The target was a DUF7674 family protein from Lysobacter, possibly a single domain of it.

Target sequence: MNYDQAAMELASRVRRRFPEEASRTDLWLEERGSADLPQSGYLWIEAFAGRVTDAVRDRRSANVIELTGFFAVEYREGSAAVQHIIDVAFAENILFGIDADARRWAWPHIATAIRQLYAGIWGVPRP

Starting nanobody: QVQLQESGGGLVQPGGSLRLSCAASGTISEIYSTGWYRQAPGKERELVASIKSFMGIQYAESVEGRFTISRDNVKNTLYLQMNSLKPEDTAMYYCRDSEGNSWGQGTQVTVSS

Predicted structure:
């Protein structure tokens, strides 16, 4: 249906829950020229997945649990459009550019619903 | 709604190369997250490669080092250069606009042993 509307509304809820991570996401996008592009909730959620990636690189398990747990709840309670956005914008990208050891470390800290989405795209990280 | 049209598939011998193209059209010409998927007979559709405007490029392990995804923003076209093709690469290949959940109709790649 209207994926852009769903993504913008999801982004608003994420900003309210994680204002510091949201600010870092805004800065990350701004540094890459986002001001020259149409507003996109999808792009914002995709970029926000990088905050999980950052936490994984730093071995910050509490942040991985909190971030992926929030999206797991949103997925379970969301519309089909919200579920799609979480799948392809967030879950697909939370381990972007992460080496094998870090992926294995992260796996048990990622909320189950998000792990399942990730595995459906990329498979389970190998031992 | 973005409309997608794949081309460039065909029959090729193992070790050969093909270049797939995906022309994008419709109401949105800027696509932030796109990718190539494939589906072999009797199997689930799987992600092969994705390109994201700010995140970069990811490949499935089965194709890394052999396939290259690229994008021409002037032509609004996504490409998949496939080298060192193997019989297990035989599949229908689809491009996708991930945000809009739009798919092309597919182009067949057949690698004969």
């Amino acid at each position: 249906m209207n994926y852009d509307q769903a993504a913008m509304e999801l982004a608003s809820r994420v900003r309210r829950r994680f204002p510091e991570e949201a600010s870092r996401t805004d800065l990350w996008l701004e540094e890459r020229g986002s001001a020259d592009l149409p507003q996109s909730g999808y792009l914002w959620i995709e970029a926000f997945a990088g905050r999980v990636t950052d936490a994984v690189r730093d071995r910050r398990s509490a942040n991985v649990i909190e971030l992926t747990g929030f999206f797991a709840v949103e997925y379970r309670e969301g519309s089909a459009a919200v579920q799609h956005i979480i799948d392809v914008a967030f879950a697909e990208n939370i381990l972007f550019g992460i080496d094998a050891d870090a992926r294995r470390w992260a796996w048990p800290h990622i909320a189950t619903a998000i792990r399942q989405l990730y595995a459906g795209i990329w498979g389970v990280p190998r031992p | 709604q973005v409309q997608l049209q794949e081309s460039g598939g065909g029959l090729v011998q193992p070790g050969g190369s093909l270049r797939l193209s995906c022309a994008a059209s419709g109401t949105i010409s800027e696509i932030y997250s796109t990718g190539w998927y494939r589906q072999a007979p009797g199997k689930e559709r799987e992600l092969v490669a994705s390109i994201k405007s700010f995140m970069g490029i990811q490949y499935a392990e089965s194709v890394e080092g052999r396939f290259t995804i690229s994008r021409d923003n002037v032509k609004n076209t996504l490409y998949l250069q496939m080298n060192s093709l193997k019989p297990e690469d035989t599949a229908m290949y689809y491009c996708r606009d991930s945000e809009g959940n739009s798919w092309g109709q597919g182009t067949q790649v057949t690698v004969s042993s």

The site was mostly helical, with hydrophobic target residues (W28, L37, L43, F96, W122) alongside acidic ones (D4, E46, E92). The binder's CDR1 lay against target Y42 and L43, CDR2 reached from target W28 to W122, and CDR3 met target Y3, H84 and V88. Numbering ran sequentially along each chain, without an antibody scheme. Every structure and binding effect here was computed, not measured.

If K52R and Q58K were introduced together into CDR2, binding was predicted to weaken. Like the lysine before it, binder R52 formed salt bridges with target E46 and E92, and it added a hydrogen bond to target N93. Binder K58 lay against target F96 and W122, as glutamine had. The added positive charge found no partner, and binder N101 lost its hydrogen bond to target Y3. The starting design remained the current lead.

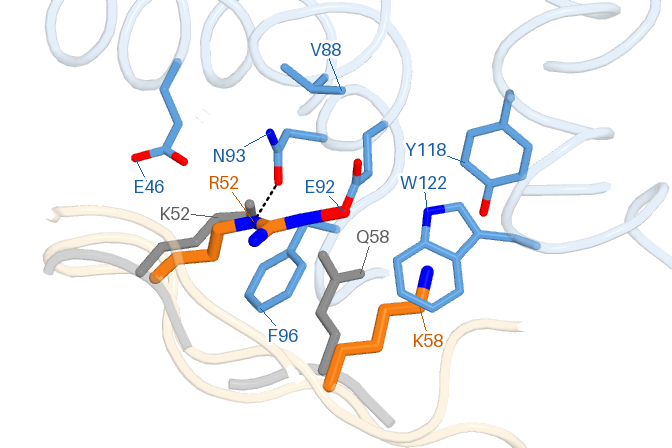
K52R and Q58K near target E46, E92, N93, F96 and W122, with old side chains gray, new ones orange and target residues blue. Throughout, dashed lines are the polar contacts of just the one model drawn; some don't hold up in repeat predictions, and the text doesn't count them.

For K52R alone, the prediction was a binder looser than the current lead. Arginine kept the salt bridge to target E92 and hydrogen-bonded to target N93, but only rested against target E46. Binder Y32 again left target S40, and binder N101 again lost its bond to target Y3. The bulkier cation may have fitted less neatly, and it was not kept.

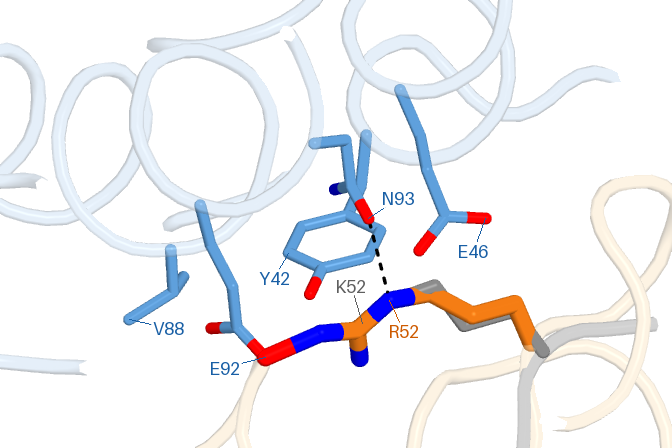
K52R with target Y42, E46, V88, E92 and N93.

Introducing K52R, S53L and G100Y gave a predicted improvement in binding. Binder R52 bridged both target glutamates and hydrogen-bonded to the backbone of target V88. Binder L53 grazed target L37 and L43, where serine had made no lasting contact. In CDR3, Y100 replaced a glycine, lay against target Y3 and D4, and hydrogen-bonded to D4. Since K52R alone had fared worse, the gain presumably needed one or both of the others. All three were carried forward.

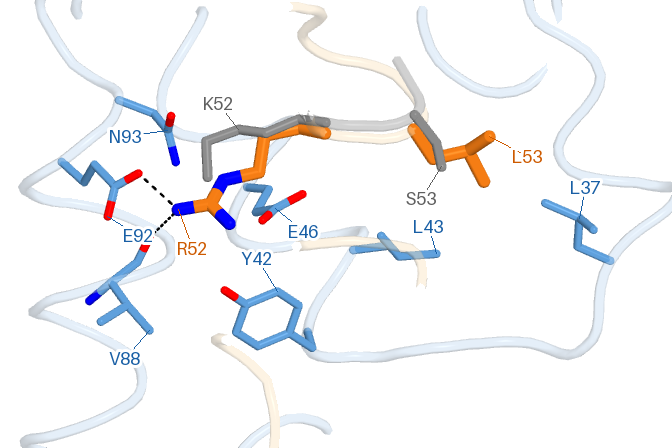
K52R and S53L with target L37, L43, E46, V88 and E92.

Predicted binding deteriorated after G56V in CDR2. Valine pressed against target F96, which glycine had only brushed, but binder R52 lost its links to target E46 and the V88 backbone while gaining one to target N93. A side chain here may have disturbed the loop, and the glycine stayed.

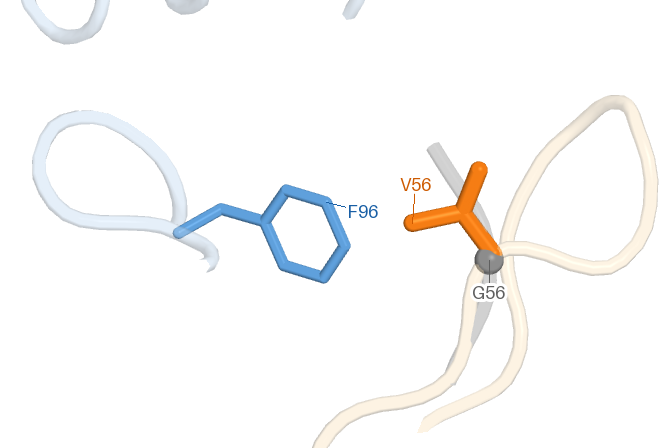
G56V beside target F96.

In this model, F54Y appeared to leave the binder better at binding the target. This CDR2 ring stayed among target W28, L29, S34, L37 and L43, drew away from target R32, and gained a hydrogen bond to the backbone of target P38. Binder Y32 and L53 also came against that proline. Tyrosine probably suited a hydrophobic pocket with a polar rim, and this mutant became the current lead.

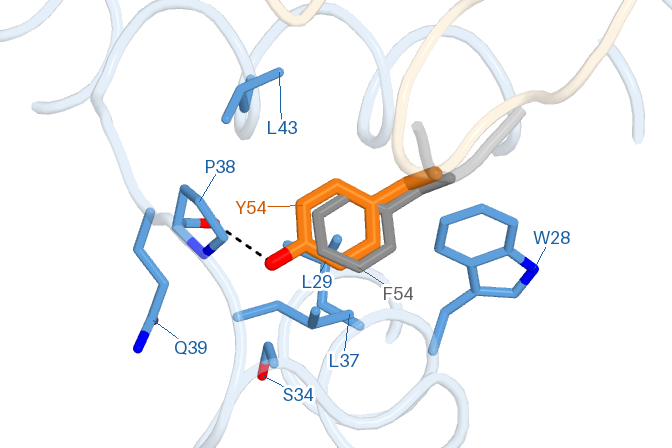
F54Y among target W28, L29, S34, L37, P38 and L43.

If G56F was introduced, binding was predicted to weaken sharply. The binder settled in a different orientation, with its F56 against target W28, R32 and L43, far from the glycine's light contact with target F96. Binder S33 lost a hydrogen bond to target E46, and framework L47 left target I121. As with valine, the loop seemed to need glycine's small size or backbone freedom. The mutant was dropped.

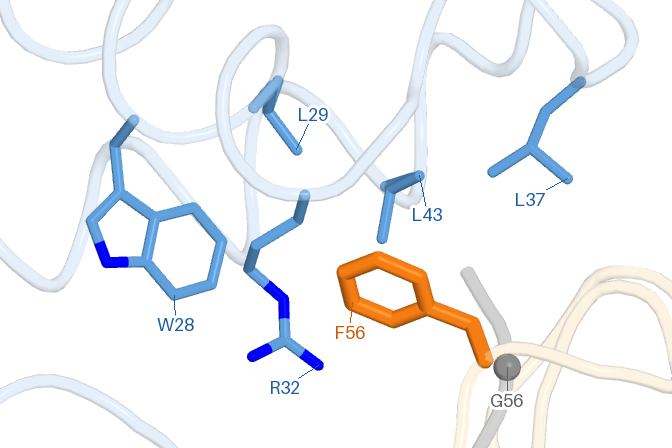
G56F near target W28, R32 and L43, with the old binder superimposed on the new pose.

The mutant combining Y32F, Y59N and Y100I came out as likely far looser than the current lead. The binder repositioned, and its residue 32 in CDR1 moved from target P38 to Y42 and I85. Binder N59 lost the tyrosine's faint contact with target W122, while I100 gave up the bond to target D4 and only skimmed target H84. No single substitution could be blamed, and none was kept.

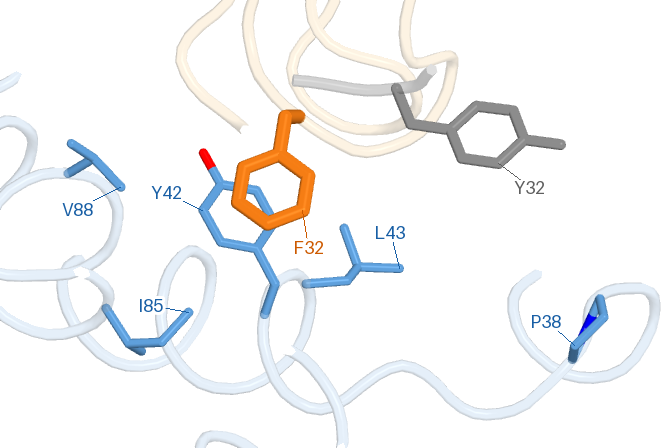
Y32F with target P38, Y42, I85 and V88.

Introducing R96Y into CDR3 brought a large predicted decline in binding. Both side chains merely grazed target H84 and V88, so direct contacts did not explain it. CDR1 rearranged, however, and binder S33 lost target Y42 and E46. The arginine may have supported the loops or complemented the acidic site, and it was retained.

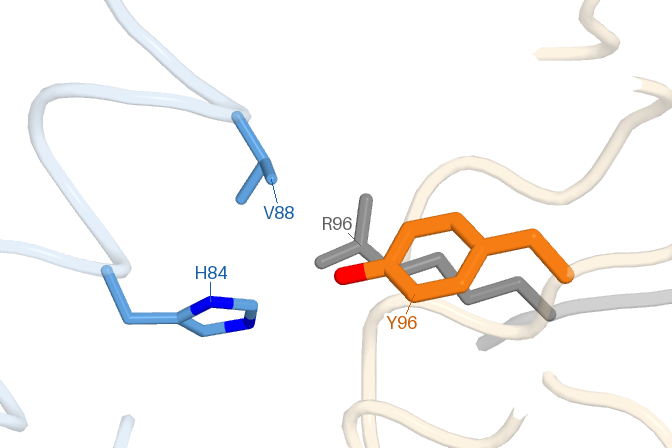
R96Y near target H84 and V88.

After E99M in CDR3, modelled binding deteriorated. Methionine kept the contact with target Y42 and removed a negative charge near target D4, but binder R52 traded hydrogen bonds to target Y42 and the V88 backbone for one to target N93. Relieving the apparent repulsion did not seem to offset changes elsewhere, so the glutamate stayed.

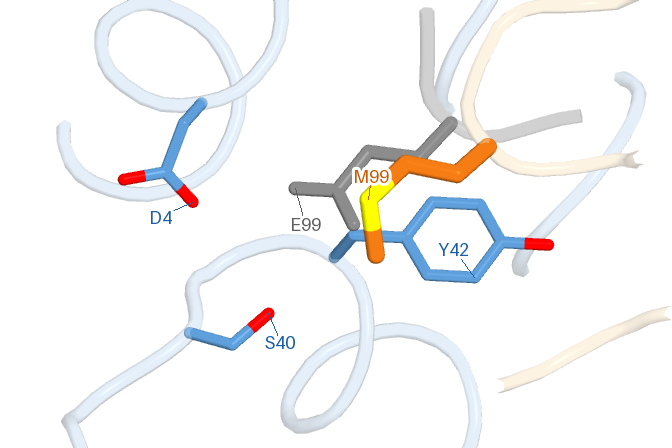
E99M with target D4, S40 and Y42.

In this model, M55I in CDR2 appeared to make the binder better at binding the target. Methionine had touched target W28, E46 and F96, whereas isoleucine touched target W28 and N93. The contacts offered no clear explanation, though a stiffer, branched side chain may have steadied the loop. The substitution joined the current lead.

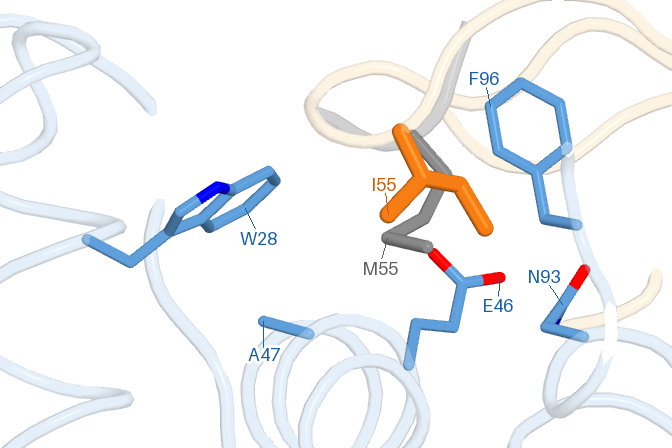
M55I among target W28, E46, N93 and F96.

If S33A and Y54I were introduced, binding was expected to weaken greatly. Binder A33 lacked the hydroxyl that had bonded to target E46, although its backbone bonded to target Y42. Binder I54 still met target W28, L29, L37 and L43 but lost target S34 and the P38 hydrogen bond, and the binder moved on the site. Either lost hydroxyl, or the missing ring, could have mattered. Both substitutions were discarded.

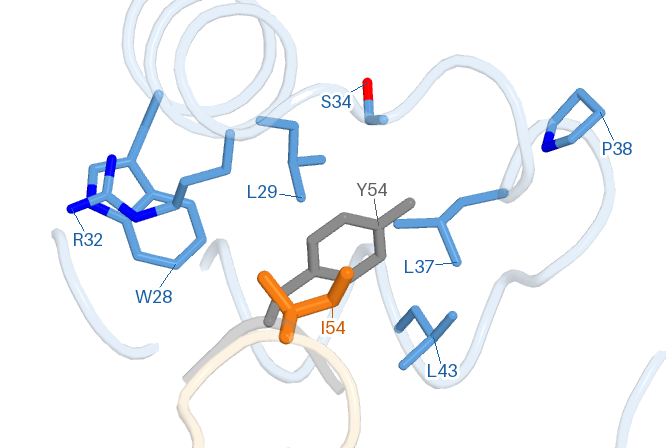
Y54I with target W28, L29, S34, L37, P38 and L43.

For I31L with S98K, the prediction was a binder tighter than the current lead. Binder residue 31 had no lasting target contact before or after. In CDR3, K98 kept serine's backbone bond to target H84 and its contact with target V88, and added a salt bridge to target E92. Binder S50 also bonded to E92, while R52 lost its salt bridge to target E46. The new charge pair was a plausible cause, though it was never isolated. Both substitutions were carried forward.

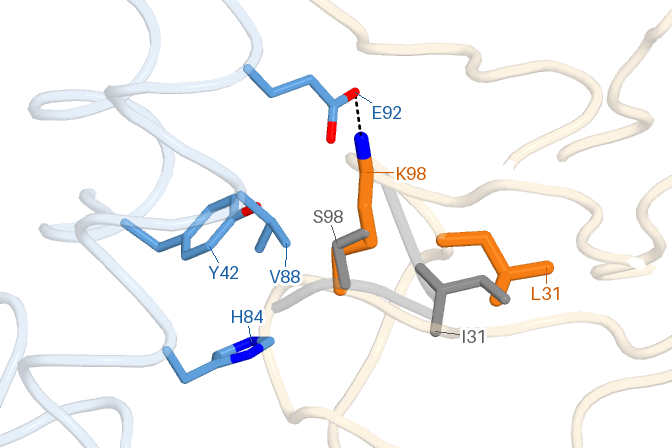
S98K and I31L, with target Y42, H84, V88 and E92.

Introducing Y59F and Y100E produced no real shift in predicted binding. Binder residue 59 brushed target W122 with or without its hydroxyl. Binder E100 replaced a hydrogen bond to target D4 with a nearby like charge, while K98 and E99 gained contacts with target Y42 and L43, respectively. Both positions seemed tolerant, and the current lead stood.

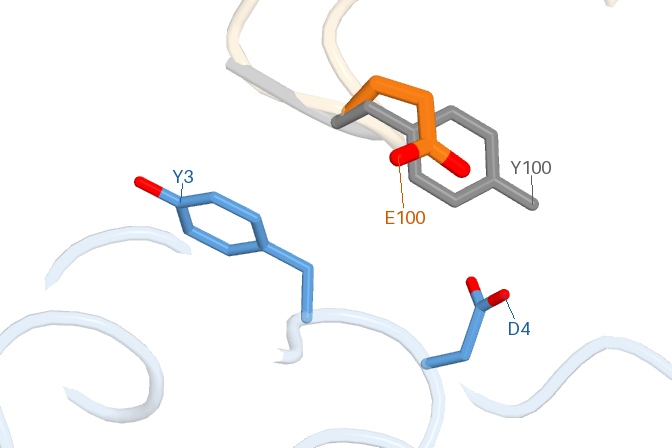
Y100E beside target Y3 and D4.

Predicted binding deteriorated severely after R52E, Y54G and Y59D. Binder E52 put a negative charge beside target E46 and E92, ending the salt bridge to the latter. Binder G54 emptied the pocket around target W28 and L43, leaving only a backbone bond to target E46, and D59 still just brushed target W122. Repulsion and lost packing were both plausible causes, and the mutant was set aside.

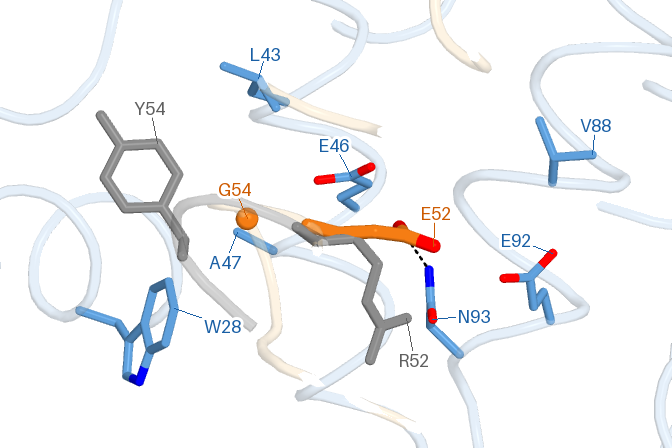
Y54G and R52E with target W28, L43, E46 and E92.

In this model, Y54N, K98V and N101D together appeared to leave the binder worse at binding the target. Binder N54 touched target W28 and A47 and hydrogen-bonded to target E46 and the L43 backbone, but covered much less of the pocket. Binder V98 lost the salt bridge to target E92, and D101 lost target Y3. The new polar contacts apparently did not repay these losses, and none of the three was kept.

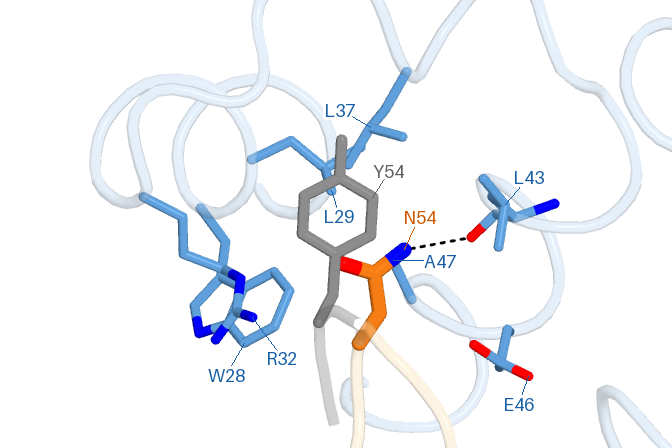
Y54N with target W28, L43, E46 and A47.

If L53I was introduced, binding was predicted to stay about the same. Leucine had grazed target L37 and L43, while isoleucine sat more firmly against L37. This edge of the hydrophobic patch seemed to accept either shape, and leucine remained.

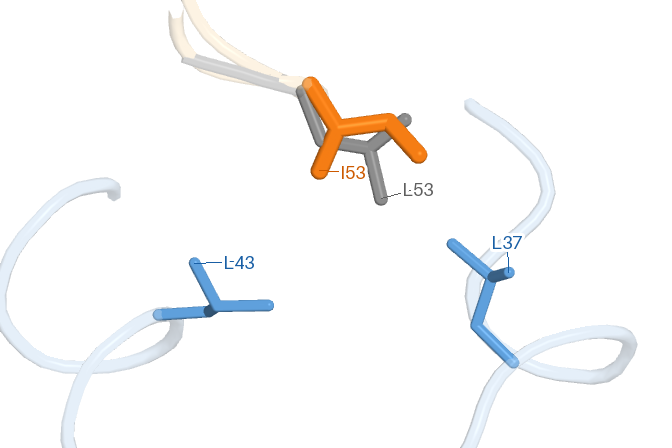
L53I beside target L37 and L43.

The Y100V mutant came out as likely on par with the current lead. Valine lost the hydrogen bond and packing with target D4 and only skimmed target Y3, while binder E99 moved away from D4's like charge. As the glutamate mutant had suggested, the tyrosine's bond seemed dispensable in this background. The current lead was unchanged.

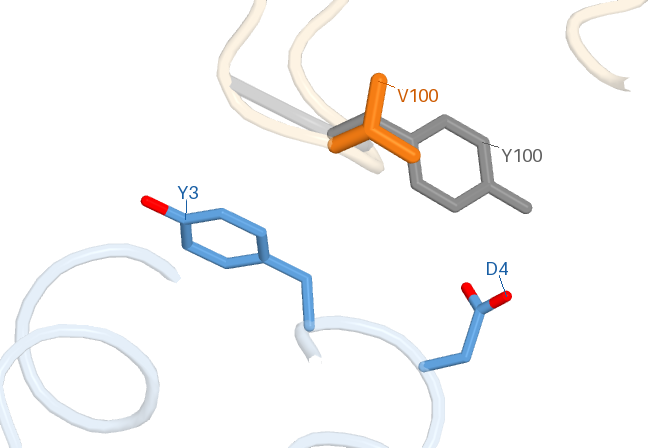
Y100V near target Y3 and D4.

The best design overall carried I31L, K52R, S53L, F54Y, M55I, S98K and G100Y. It was predicted to bind far better than the start, and its interface was modelled with confidence.

Final sequence: QVQLQESGGGLVQPGGSLRLSCAASGTISELYSTGWYRQAPGKERELVASIRLYIGIQYAESVEGRFTISRDNVKNTLYLQMNSLKPEDTAMYYCRDKEYNSWGQGTQVTVSS

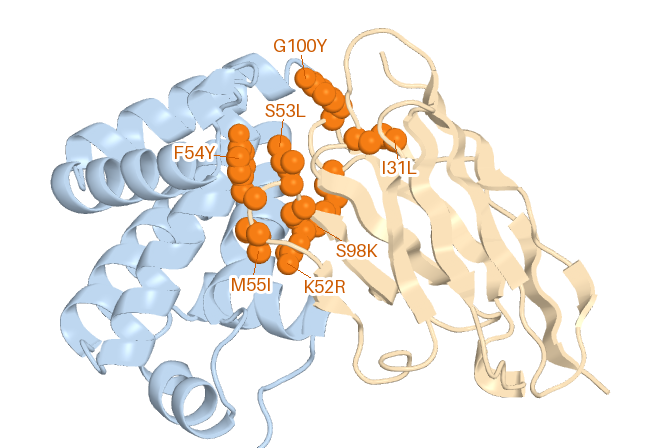
The final complex, with the target pale blue, the binder pale orange and the side chains that differ from the start as orange spheres.

The predictions favored a binder that filled the target's hydrophobic pocket and met its acidic patch with positive charge. Binder position 54 did best as tyrosine among target W28, L29, L37 and L43, although its bond to target P38 did not persist in the final model. Every mutant with a smaller residue there fared worse, always alongside other substitutions. Isoleucine was preferred to methionine at binder position 55, and either leucine or isoleucine served at 53. Cations at binder positions 52 and 98 paired with target E92, though arginine at 52 was no gain by itself.

Around this core, the favored design kept binder S33 bonded to target E46, N101 bonded to target Y3, and L47 and Q58 against target W122. Binder positions 59 and 100 tolerated some change. The predictions argued against a side chain on binder G56, tyrosine in place of R96, methionine in place of E99 and, less directly, an acidic residue facing target E46 and E92.